# Designing against a mixed acidic and greasy strand surface on a PepSY-like protein

The target is a beta-lactamase-inhibitor-like protein with a PepSY-like domain, from unclassified Sphingobacteriales. The site poses a mixed chemical problem. Neighbouring strands present aspartates beside exposed methionine, leucine, valine and tyrosine side chains, so a binder has to cover greasy surface without stranding polar groups or bringing the wrong charge. The starting binder was an antibody Fv, with a heavy and a light variable domain. The structures were all modelled, and any effect on binding described here is a computed forecast, not a measurement; whether any of these designs binds in reality is unknown.

Residues are numbered sequentially along each chain, not by an antibody scheme.

Target sequence: MKNLILLAALFLSINAFAADKNPTVSDRVLKTFNQLFADAQDVHWSSIGKYTEASFKNGDVRTRAFLDKKGVLVKTIRYYNEEGLPFDVLYKVKKAYTRHDIWGVVEVSDCKATSYRITLKDHKNWYHVDVDAQGDIMLYKKYKRADA

Starting design, heavy and light chains: VH: QVQLQQSDAELVKPGASVKISCKASGYTFTSYFMHWVKQKPEQGLEWIGYIYPIFDTTKYNEKFKGKATLTADKSSSTAYMQLNSLTSEDSAVYFCKMGLYSYWGQGTTLTVSS VL: DIVMTQSQKFMSTSLGNRVSVTCKASQNIGLLLAWFQQKPGQSPKTLIYSASNRASGVPDRFTGSGSGTDFTLTINNVQSEDLAEYFCQQSYSSTPTFGGGTKLEIK

Co-folded model of the target and the binder:
């Protein structure tokens, strides 16, 4: 469970820049963060390129929020299970993969659109499936399960 | 309004390479699959592959591995397809398309002539 | 690869008639089938996705049906502007494939 969630997080390294731990967080960034994520727990800050990243939990949902220097939220990455998927996305995935269990979801959102990478399993394999903002599904990668 | 504007027709010699562009506008470029399709006159359509810019992932039809290379420039919302080691069999119209079921570019005619 | 077969390469009909274009998949693809229309000199246009869902702006006279391996595009009340080639495409596998096409001629 943990190892696959960590692997999914590694696959979503959208910035190639090295993270700077313990950056000075501007008042603008803190104001926006506190307004949008008031219930955030275990908040860790880092600096990645031109962005300030907050990594935190909101309930069971691990979240990474990316804010620019002006304190504008530019991107979020959220990690959850199938219960967090919009119905239309869940329906399309379940219809395409009728014999599979959804193990985990990585959601990437910006101001206009949301995309998903979904980890599925059956008794033999793991599957990484990409779902674009209009709900189109593409199988990206298939792996044999080590526990089969 | 979604638009996919492809680069102009190309006339090239065998053995050369070409890079066809597809500039996207009217939607969030990074959040949609960008597919490429080949069409020869009086022949069917062949899916070449896709690029998914938000995850920097590509997938290719096995027939086009080594022939085609798909890239994207997120800052300019432009997808590219490079075709290598051109032969007359590569002469075709090439389309970019947003997703499997949505908008098609206008097509780019490639002519490989000795 | 999943082979998509459109057994009729050419069809001829008259205005106002009903015509059916068929497409067979070499294996079960569920509902993951789309239909495209390509008019002479133009880019393809999506008509139907997920076997039966009309794309935006597509007239009601175009209907899609079928599941599994056998699919049909039905054009009711054929109009002169329906002169085109029609292709099916599967998206069930990681390598989408197209049918060979069916050219519709209007008398």
């Amino acid at each position: 469970m943990k190892n696959l969630i960590l692997l999914a997080a590694l696959f979503l390294s959208i910035n190639a820049f090295a993270a700077d731990k313990n950056p000075t967080v501007s008042d603008r960034v803190l104001k926006t963060f506190n307004q949008l994520f008031a219930d955030a727990q275990d908040v860790h800050w880092s600096s990645i390129g031109k962005y300030t990243e907050a990594s935190f939990k909101n309930g069971d949902v691990r979240t990474r929020a990316f804010l620019d220097k002006k304190g504008v939220l530019v991107k979020t990455i959220r990690y959850y299970n199938e219960e967090g998927l919009p119905f239309d996305v869940l329906y399309k995935v379940k219809k395409a993969y009728t014999r599979h269990d959804i193990w985990g979801v990585v959601e990437v959102s910006d101001c206009k659109a949301t995309s998903y990478r979904i980890t599925l399993k059956d008794h033999k394999n793991w599957y990484h499936v990409d779902v674009d903002a209009q709900g189109d599904i593409m199988l990206y990668k298939k792996y044999k399960r080590a526990d089969a | 309004q979604v638009q996919l504007q492809q680069s102009d027709a190309e006339l090239v010699k065998p053995g050369a390479s070409v890079k066809i562009s597809c500039k996207a506008s009217g939607y969030t470029f990074t959040s949609y699959f960008m597919h490429w399709v080949k069409q020869k006159p009086e022949q069917g359509l062949e899916w070449i592959g896709y690029i998914y810019p938000i995850f920097d992932t590509t997938k290719y039809n096995e027939k086009f591995k080594g022939k085609a290379t798909l890239t994207a420039d997120k800052s300019s919302s432009t997808a590219y397809m490079q075709l290598n080691s051109l032969t007359s069999e590569d002469s075709a119209v090439y389309f970019c398309k947003m997703g499997l079921y949505s908008y098609w570019g206008q097509g780019t005619t490639l002519t490989v002539s000795s | 690869d999943i082979v998509m077969t459109q057994s009729q390469k050419f069809m001829s009909t008259s205005l106002g008639n009903r015509v059916s274009v068929t497409c067979k998949a070499s294996q079960n693809i569920g509902l993951l089938l789309a239909w495209f229309q390509q008019k002479p000199g133009q880019s393809p246009k999506t008509l139907i996705y997920s076997a039966s869902n009309r794309a935006s702006g597509v007239p009601d006279r175009f209907t899609g049906s079928g599941s599994g391996t056998d699919f049909t595009l039905t054009i009711n009340n054929v109009q002169s502007e329906d002169l085109a080639e029609y292709f099916c495409q599967q998206s069930y596998s990681s390598t989408p494939t197209f049918g060979g096409g069916t050219k519709l001629e209007i008398k």

In the starting model, heavy Phe33, Tyr52 and Phe55 covered much of the strand surface, including target Asp130, Asp132 and Val108. Heavy CDR-H3 reached target Asp136, and the light chain touched target Ala96, Met138 and Leu139.

## Heavy CDR-H1 and CDR-H2 over the aspartate strand

The first step combined two heavy-chain mutations, Ser31Asp in CDR-H1 and Tyr52Ser in CDR-H2. Together they were predicted to destabilize the complex, and the starting design remained the working design. Ser31 had made backbone hydrogen bonds to target Ser115 and Ala133; Asp31 kept only the second. Tyr52 had hydrogen-bonded to target Ser115 and the backbone of Val131 while packing on Asp130 and Asp132, and Ser52 held no lasting contact. One inference is that another acidic side chain suits this aspartate-rich face poorly, though the pair cannot be separated.

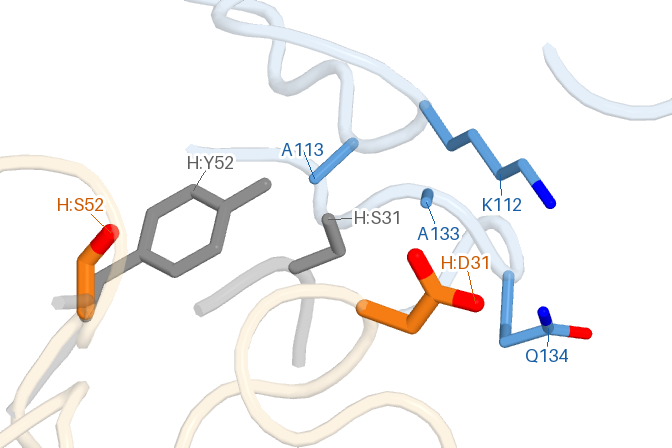
Heavy Ser31Asp and Tyr52Ser near target Lys112, Ala113, Ala133 and Gln134, with the old side chains gray, the new ones orange and the target's residues blue. Each close-up shows one of several predicted models, with close polar atoms joined by dashes; a bond that most other predictions lack is treated as absent in the text.

The next step joined heavy Tyr52Lys to heavy Thr57Ala, both in CDR-H2. In simulations of the complex, this variant was predicted to bind less favorably than the working design, which stayed in place. Tyr52 had the contacts just described, and Thr57 packed on target Tyr140. The variant's model was too uncertain to show what replaced them. Lysine's positive charge might have been expected to suit the nearby aspartates, so charge alone was probably not enough here.

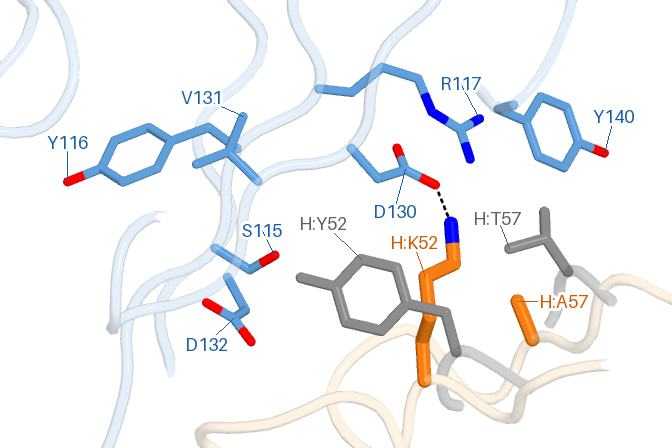
Heavy Tyr52Lys and Thr57Ala near target Ser115, Tyr116, Arg117, Asp130, Val131, Asp132 and Tyr140.

Heavy Tyr52Leu and heavy Ile54Phe were then tried together. The binder's predicted hold on the target was much weaker, and the mutations were dropped. Leu52 could not replace the side-chain hydrogen bonds of Tyr52, while Phe54 put a larger group where Ile54 had packed on target Val108. The added bulk at position 54 may have been hard to accommodate, but no reliable model emerged to confirm it.

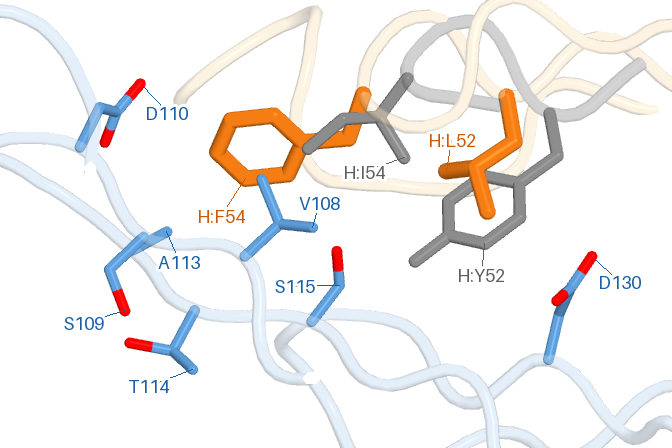
Heavy Ile54Phe and Tyr52Leu near target Val108, Ser109, Asp110, Ala113, Thr114, Ser115 and Asp130.

## Light CDR-L3 beside Leu139

A single mutation followed, light Ser94Gly in CDR-L3. Predicted binding was improved, and the glycine was carried forward. Ser94 had packed on target Leu139; Gly94 made only marginal contact with Met138 and Leu139. Elsewhere, the side chain of heavy Lys59 gained a hydrogen bond to the backbone of target Leu139. Because the mutation was made alone, the predicted gain belongs to it. A likely reason is that a small polar side chain contributed little against leucine, and removing it relieved some crowding.

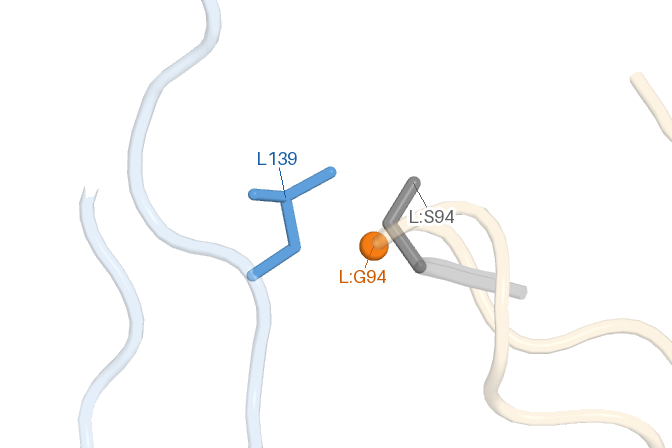
Light Ser94Gly near target Leu139.

## Heavy CDR-H2 across to Tyr140

Heavy Tyr52Ala was next paired with heavy Lys59Phe. The variant's affinity was predicted to rise above that of the working design, and both mutations were kept. Ala52 lost every steady contact of Tyr52, and Phe59 gave up the new hydrogen bond to Leu139 but still packed on target Tyr140. Heavy Thr30 now hydrogen-bonded to and packed on target Asp110, and Ile54 reached Thr114. Phe33 lost its backbone hydrogen bond to Asp132. The greasy side chain of Phe59 probably suited Tyr140 better than a charged lysine, although the pair leaves the credit shared.

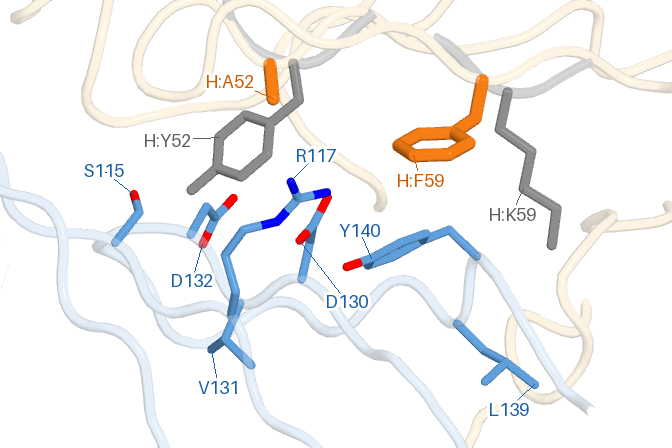
Heavy Tyr52Ala and Lys59Phe near target Ser115, Arg117, Asp130, Val131, Asp132, Leu139 and Tyr140.

The following step put heavy Ile54Phe into this new background, along with heavy Leu100Ile in CDR-H3. Against the target, the double mutant was predicted to perform far worse than the working design, and it was set aside. Ile54 now packed on target Val108, Ala113, Thr114 and Ser115, and Leu100 on Met138. No trustworthy pose was available for the replacements. Phenylalanine may simply be too large for the space Ile54 filled.

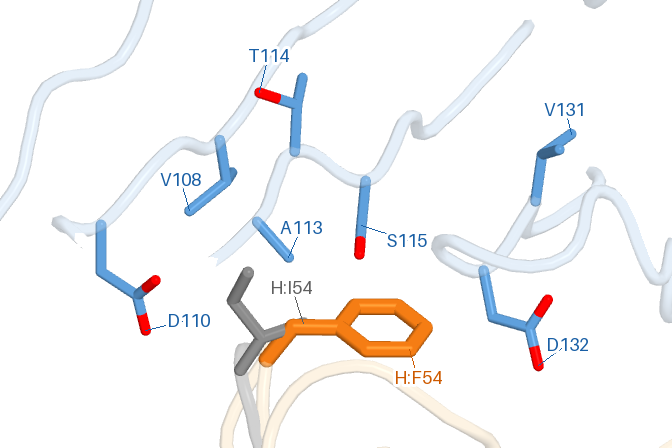
Heavy Ile54Phe near target Val108, Asp110, Ala113, Thr114, Ser115, Val131 and Asp132.

Heavy Phe59Met was then combined with light Pro96Asp, the latter in CDR-L3. The pair was predicted to destabilize the complex severely, so the working design was unchanged. Phe59 had packed on target Tyr140 and light Pro96 on target Met138. The variant's contacts could not be read with confidence. A plausible cause is the negative charge of Asp96 facing the greasy Met138, but a contribution from Met59 cannot be excluded.

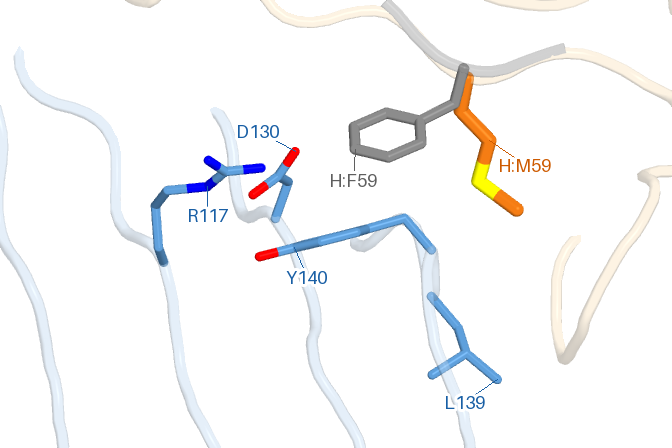
Heavy Phe59Met, laid onto the earlier design's pose, near target Arg117, Asp130, Leu139 and Tyr140.

## Heavy CDR-H3 and the light-chain edge

Heavy Tyr101Pro and light Gly94Arg came next. In simulations of the complex, the variant was predicted to bind far less favorably than the working design, and neither mutation was retained. Arg94 did gain contacts, packing on target Leu139 and Tyr140 and hydrogen-bonding to the backbone of Tyr140. Pro101, however, lost the packing of Tyr101 on target Asp136 and made only a glancing contact with Gln134, while Leu100 came away from Met138. The losses in CDR-H3 probably outweighed the new arginine contacts.

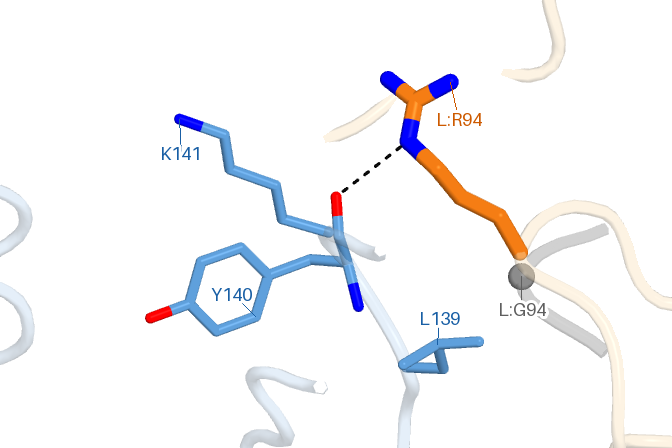
Light Gly94Arg near target Leu139, Tyr140 and Lys141.

The next pair was heavy Ser31Trp with light Gly94Ile. The binder's hold was predicted to be much weaker, and the working design stood. Ser31 had kept a backbone-to-backbone hydrogen bond with target Ala133, and Gly94 lay lightly against Met138 and Leu139. Both replacements are much bulkier, which may have disturbed these close approaches, but the model was too uncertain to show how.

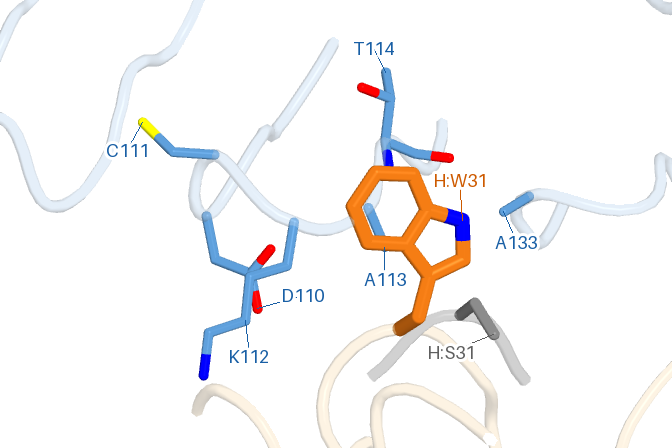
Heavy Ser31Trp, laid onto the earlier design's pose, near target Asp110, Cys111, Lys112, Ala113, Thr114 and Ala133.

Heavy Phe55Leu was then tested with light Gly94Ser, which restored the original serine. Predicted binding was strongly impaired, and both changes were discarded. Leu55 still packed on target Val108, Ser115 and Asp130 but lost Tyr116 and Arg117. Ser94 touched its surroundings only lightly, and heavy Thr30 and Tyr101 lost their packing on Asp110 and Asp136. Leucine's smaller, non-aromatic side chain probably covered too little of this surface.

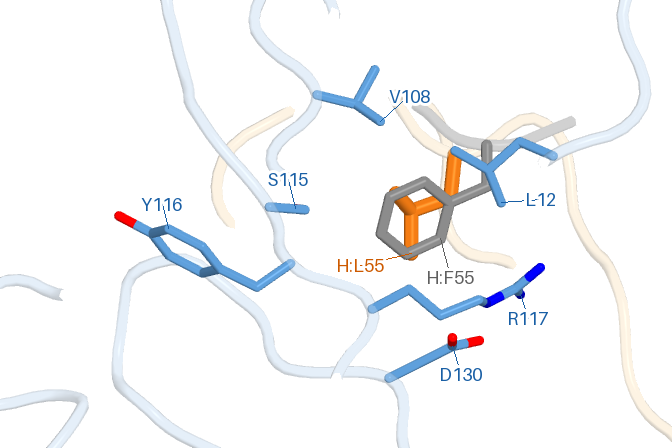
Heavy Phe55Leu near target Leu12, Val108, Ser115, Tyr116, Arg117 and Asp130.

Heavy Gly99Val in CDR-H3 was paired with light Leu32Ile in CDR-L1. The variant's affinity was predicted to sink far below that of the working design, which was kept. Gly99 had sat near target Asp132 and Asp136 with little contact, and light Leu32 had packed on target Ala96. No dependable pose showed the new arrangement. Valine's extra bulk beside the aspartates is one possible cause.

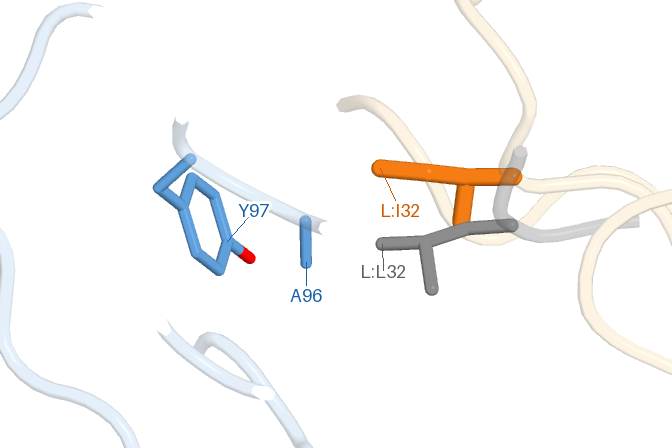
Light Leu32Ile, laid onto the earlier design's pose, near target Ala96 and Tyr97.

## Heavy CDR-H1 at Asp132 and light CDR-L1 at the edge

Heavy Tyr32Asn and light Leu31Gly were introduced together. Against the target, this form was predicted to perform better than the working design, and both mutations were carried forward. Tyr32 had packed on target Gln134, whereas Asn32 hydrogen-bonded to target Asp132. Light Leu31 had packed on target Lys95, and Gly31 had no lasting contact. An uncharged polar side chain probably suits Asp132, though the share owed to each mutation is unknown.

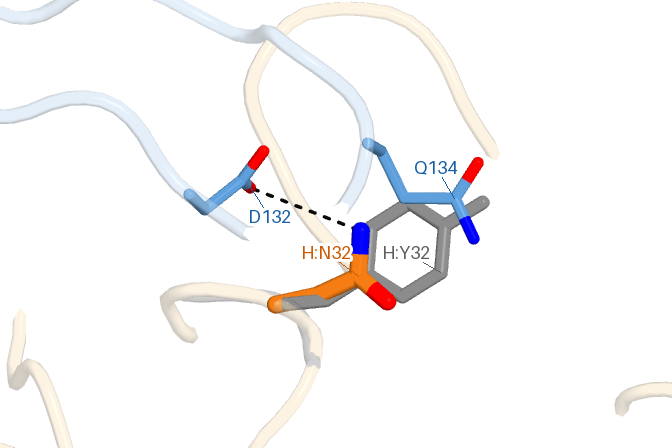
Heavy Tyr32Asn near target Asp132 and Gln134.

## Light CDR-L3 at Tyr97 and the heavy-chain core

Heavy Thr57Gln and light Tyr92Phe followed. The pair was predicted to destabilize the complex by a large margin and was rejected. Phe92 preserved both contacts of Tyr92 with target Tyr97, the backbone hydrogen bond and the packing. Thr57 had only brushed target Arg117, while Gln57 packed on target Leu12. Polar glutamine against leucine may be a poor match, but these contacts do not account for so large a drop.

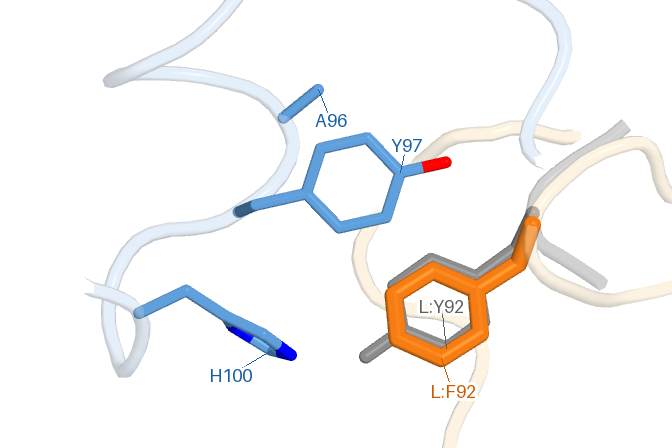
Light Tyr92Phe near target Ala96, Tyr97 and His100.

Heavy Phe59Ile was next joined to heavy Leu100Ile. In simulations of the complex, the variant was predicted to bind about as favorably as the working design, so there was no reason to replace it. Ile59 still packed on target Tyr140. Ile100 kept the backbone hydrogen bond to Asp136 and the packing on Met138, and also packed on Asp136. Similar greasy side chains probably serve equally well at these two positions.

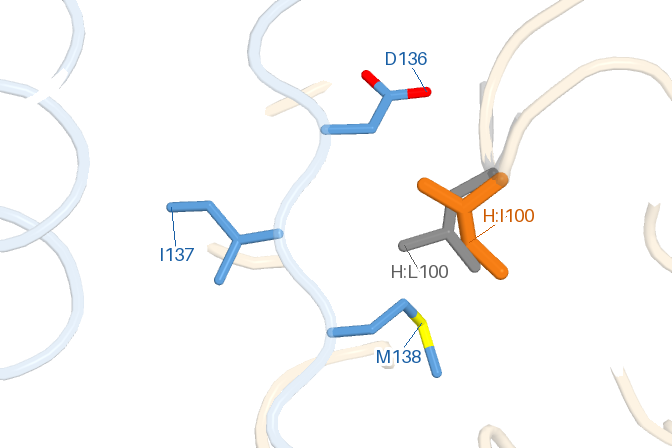
Heavy Leu100Ile near target Asp136, Ile137 and Met138.

Heavy Phe33Thr was combined with light Ser91Val. The predicted hold on the target was much weaker, and the working design remained. Phe33 had packed on target Asp130, Val131 and Asp132; Thr33 only grazed Asp132. Val91 made little contact, as Ser91 had. The backbone hydrogen bonds from heavy Leu100 to Asp136 and from light Tyr92 to Tyr97 also disappeared. Loss of the large aromatic side chain at position 33 is the likeliest reason.

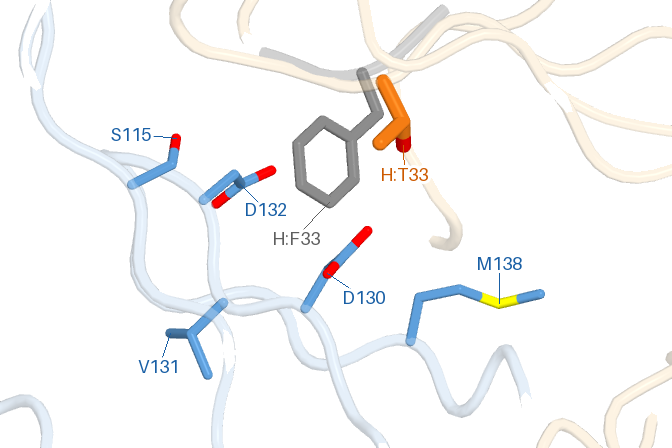
Heavy Phe33Thr near target Ser115, Asp130, Val131, Asp132 and Met138.

Heavy Ile54Ser and heavy Thr57Pro were then tried together. Predicted binding was severely impaired, and neither was kept. Ile54 had packed on target Val108, Ala113, Thr114 and Ser115, but Ser54 came only lightly near Asp110. Pro57 made slight contact with Arg117 and Asp130. The hydrogen bond between Asn32 and Asp132 was lost as well. Serine is probably too small and polar to fill the place of Ile54.

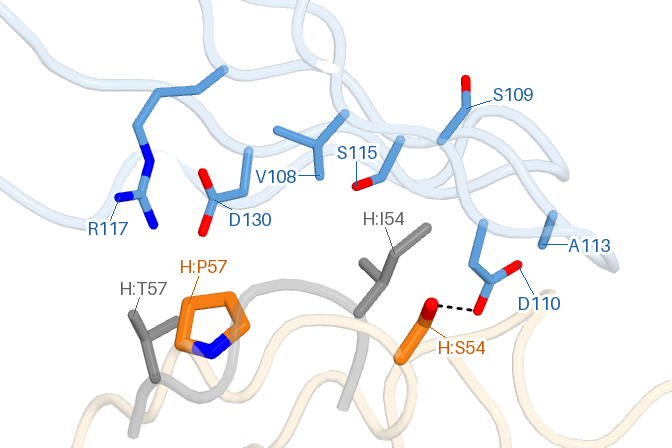
Heavy Ile54Ser and Thr57Pro near target Val108, Ser109, Asp110, Ala113, Ser115, Arg117 and Asp130.

Light Tyr92Glu was made alone. Its affinity was predicted to sink below that of the working design, and Tyr92 was retained. Glu92 lost both the backbone hydrogen bond to target Tyr97 and the packing on it. Since nothing else was changed, the predicted loss belongs to this mutation, probably because glutamate cannot replace an aromatic ring against tyrosine.

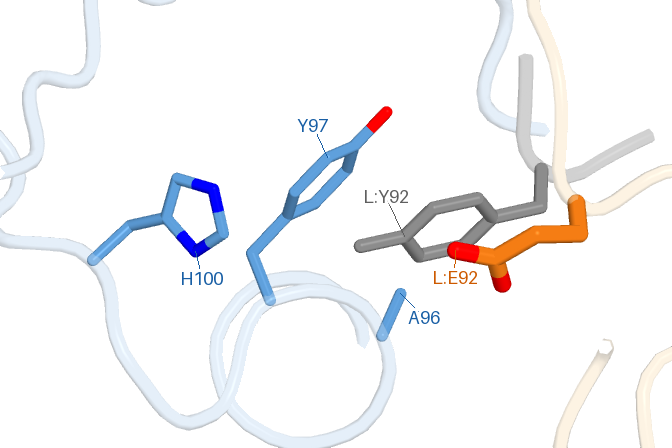
Light Tyr92Glu near target Ala96, Tyr97 and His100.

## The assembled interface

The overall best was the design that added heavy Tyr32Asn and light Leu31Gly to light Ser94Gly, heavy Tyr52Ala and heavy Lys59Phe. It was predicted to bind far better than the starting design.

Final design, heavy and light chains: VH: QVQLQQSDAELVKPGASVKISCKASGYTFTSNFMHWVKQKPEQGLEWIGYIAPIFDTTFYNEKFKGKATLTADKSSSTAYMQLNSLTSEDSAVYFCKMGLYSYWGQGTTLTVSS VL: DIVMTQSQKFMSTSLGNRVSVTCKASQNIGGLLAWFQQKPGQSPKTLIYSASNRASGVPDRFTGSGSGTDFTLTINNVQSEDLAEYFCQQSYSGTPTFGGGTKLEIK

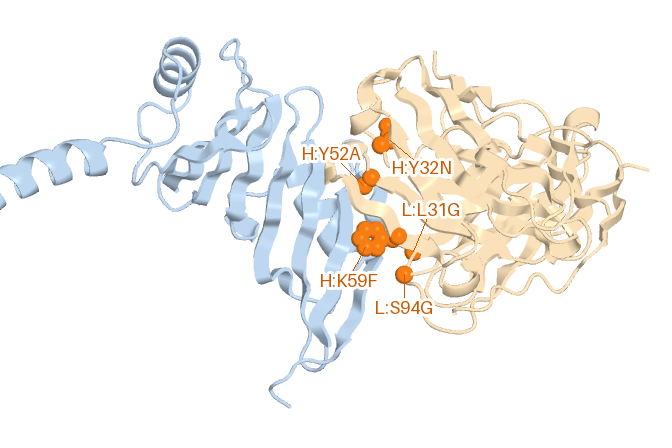
The whole final complex, with the target pale blue, the binder pale orange and the side chains that differ from the start as orange spheres.

## What this target wants from a binder

The predictions favor a greasy and aromatic heavy-chain core with a few well-placed polar contacts. Heavy Phe33 and Phe55 appear to need large aromatic side chains over the strands around target Asp130 and Ser115, although their replacements were tested only in pairs. Heavy Ile54 seems to want a mid-sized greasy side chain near Val108 and Ala113: phenylalanine and serine both appeared in much weaker variants. At heavy 59, phenylalanine or isoleucine looks suitable against Tyr140, and leucine or isoleucine at heavy 100 against Met138.

At the polar positions, heavy Asn32 suits Asp132, and the predictions favor keeping Ser31 small and uncharged. Heavy Tyr52 proved dispensable once Phe59 was present. In the light chain, the clearest single-mutation evidence supports glycine over serine at 94 and tyrosine over glutamate at 92. Pro96 is best left uncharged beside Met138.

The main things to avoid are added acid near the aspartates or greasy patches, and extra bulk at tight positions such as heavy 31 and 54. Several of these lessons rest on paired mutations, so testing each change alone would be the most useful way to sharpen them.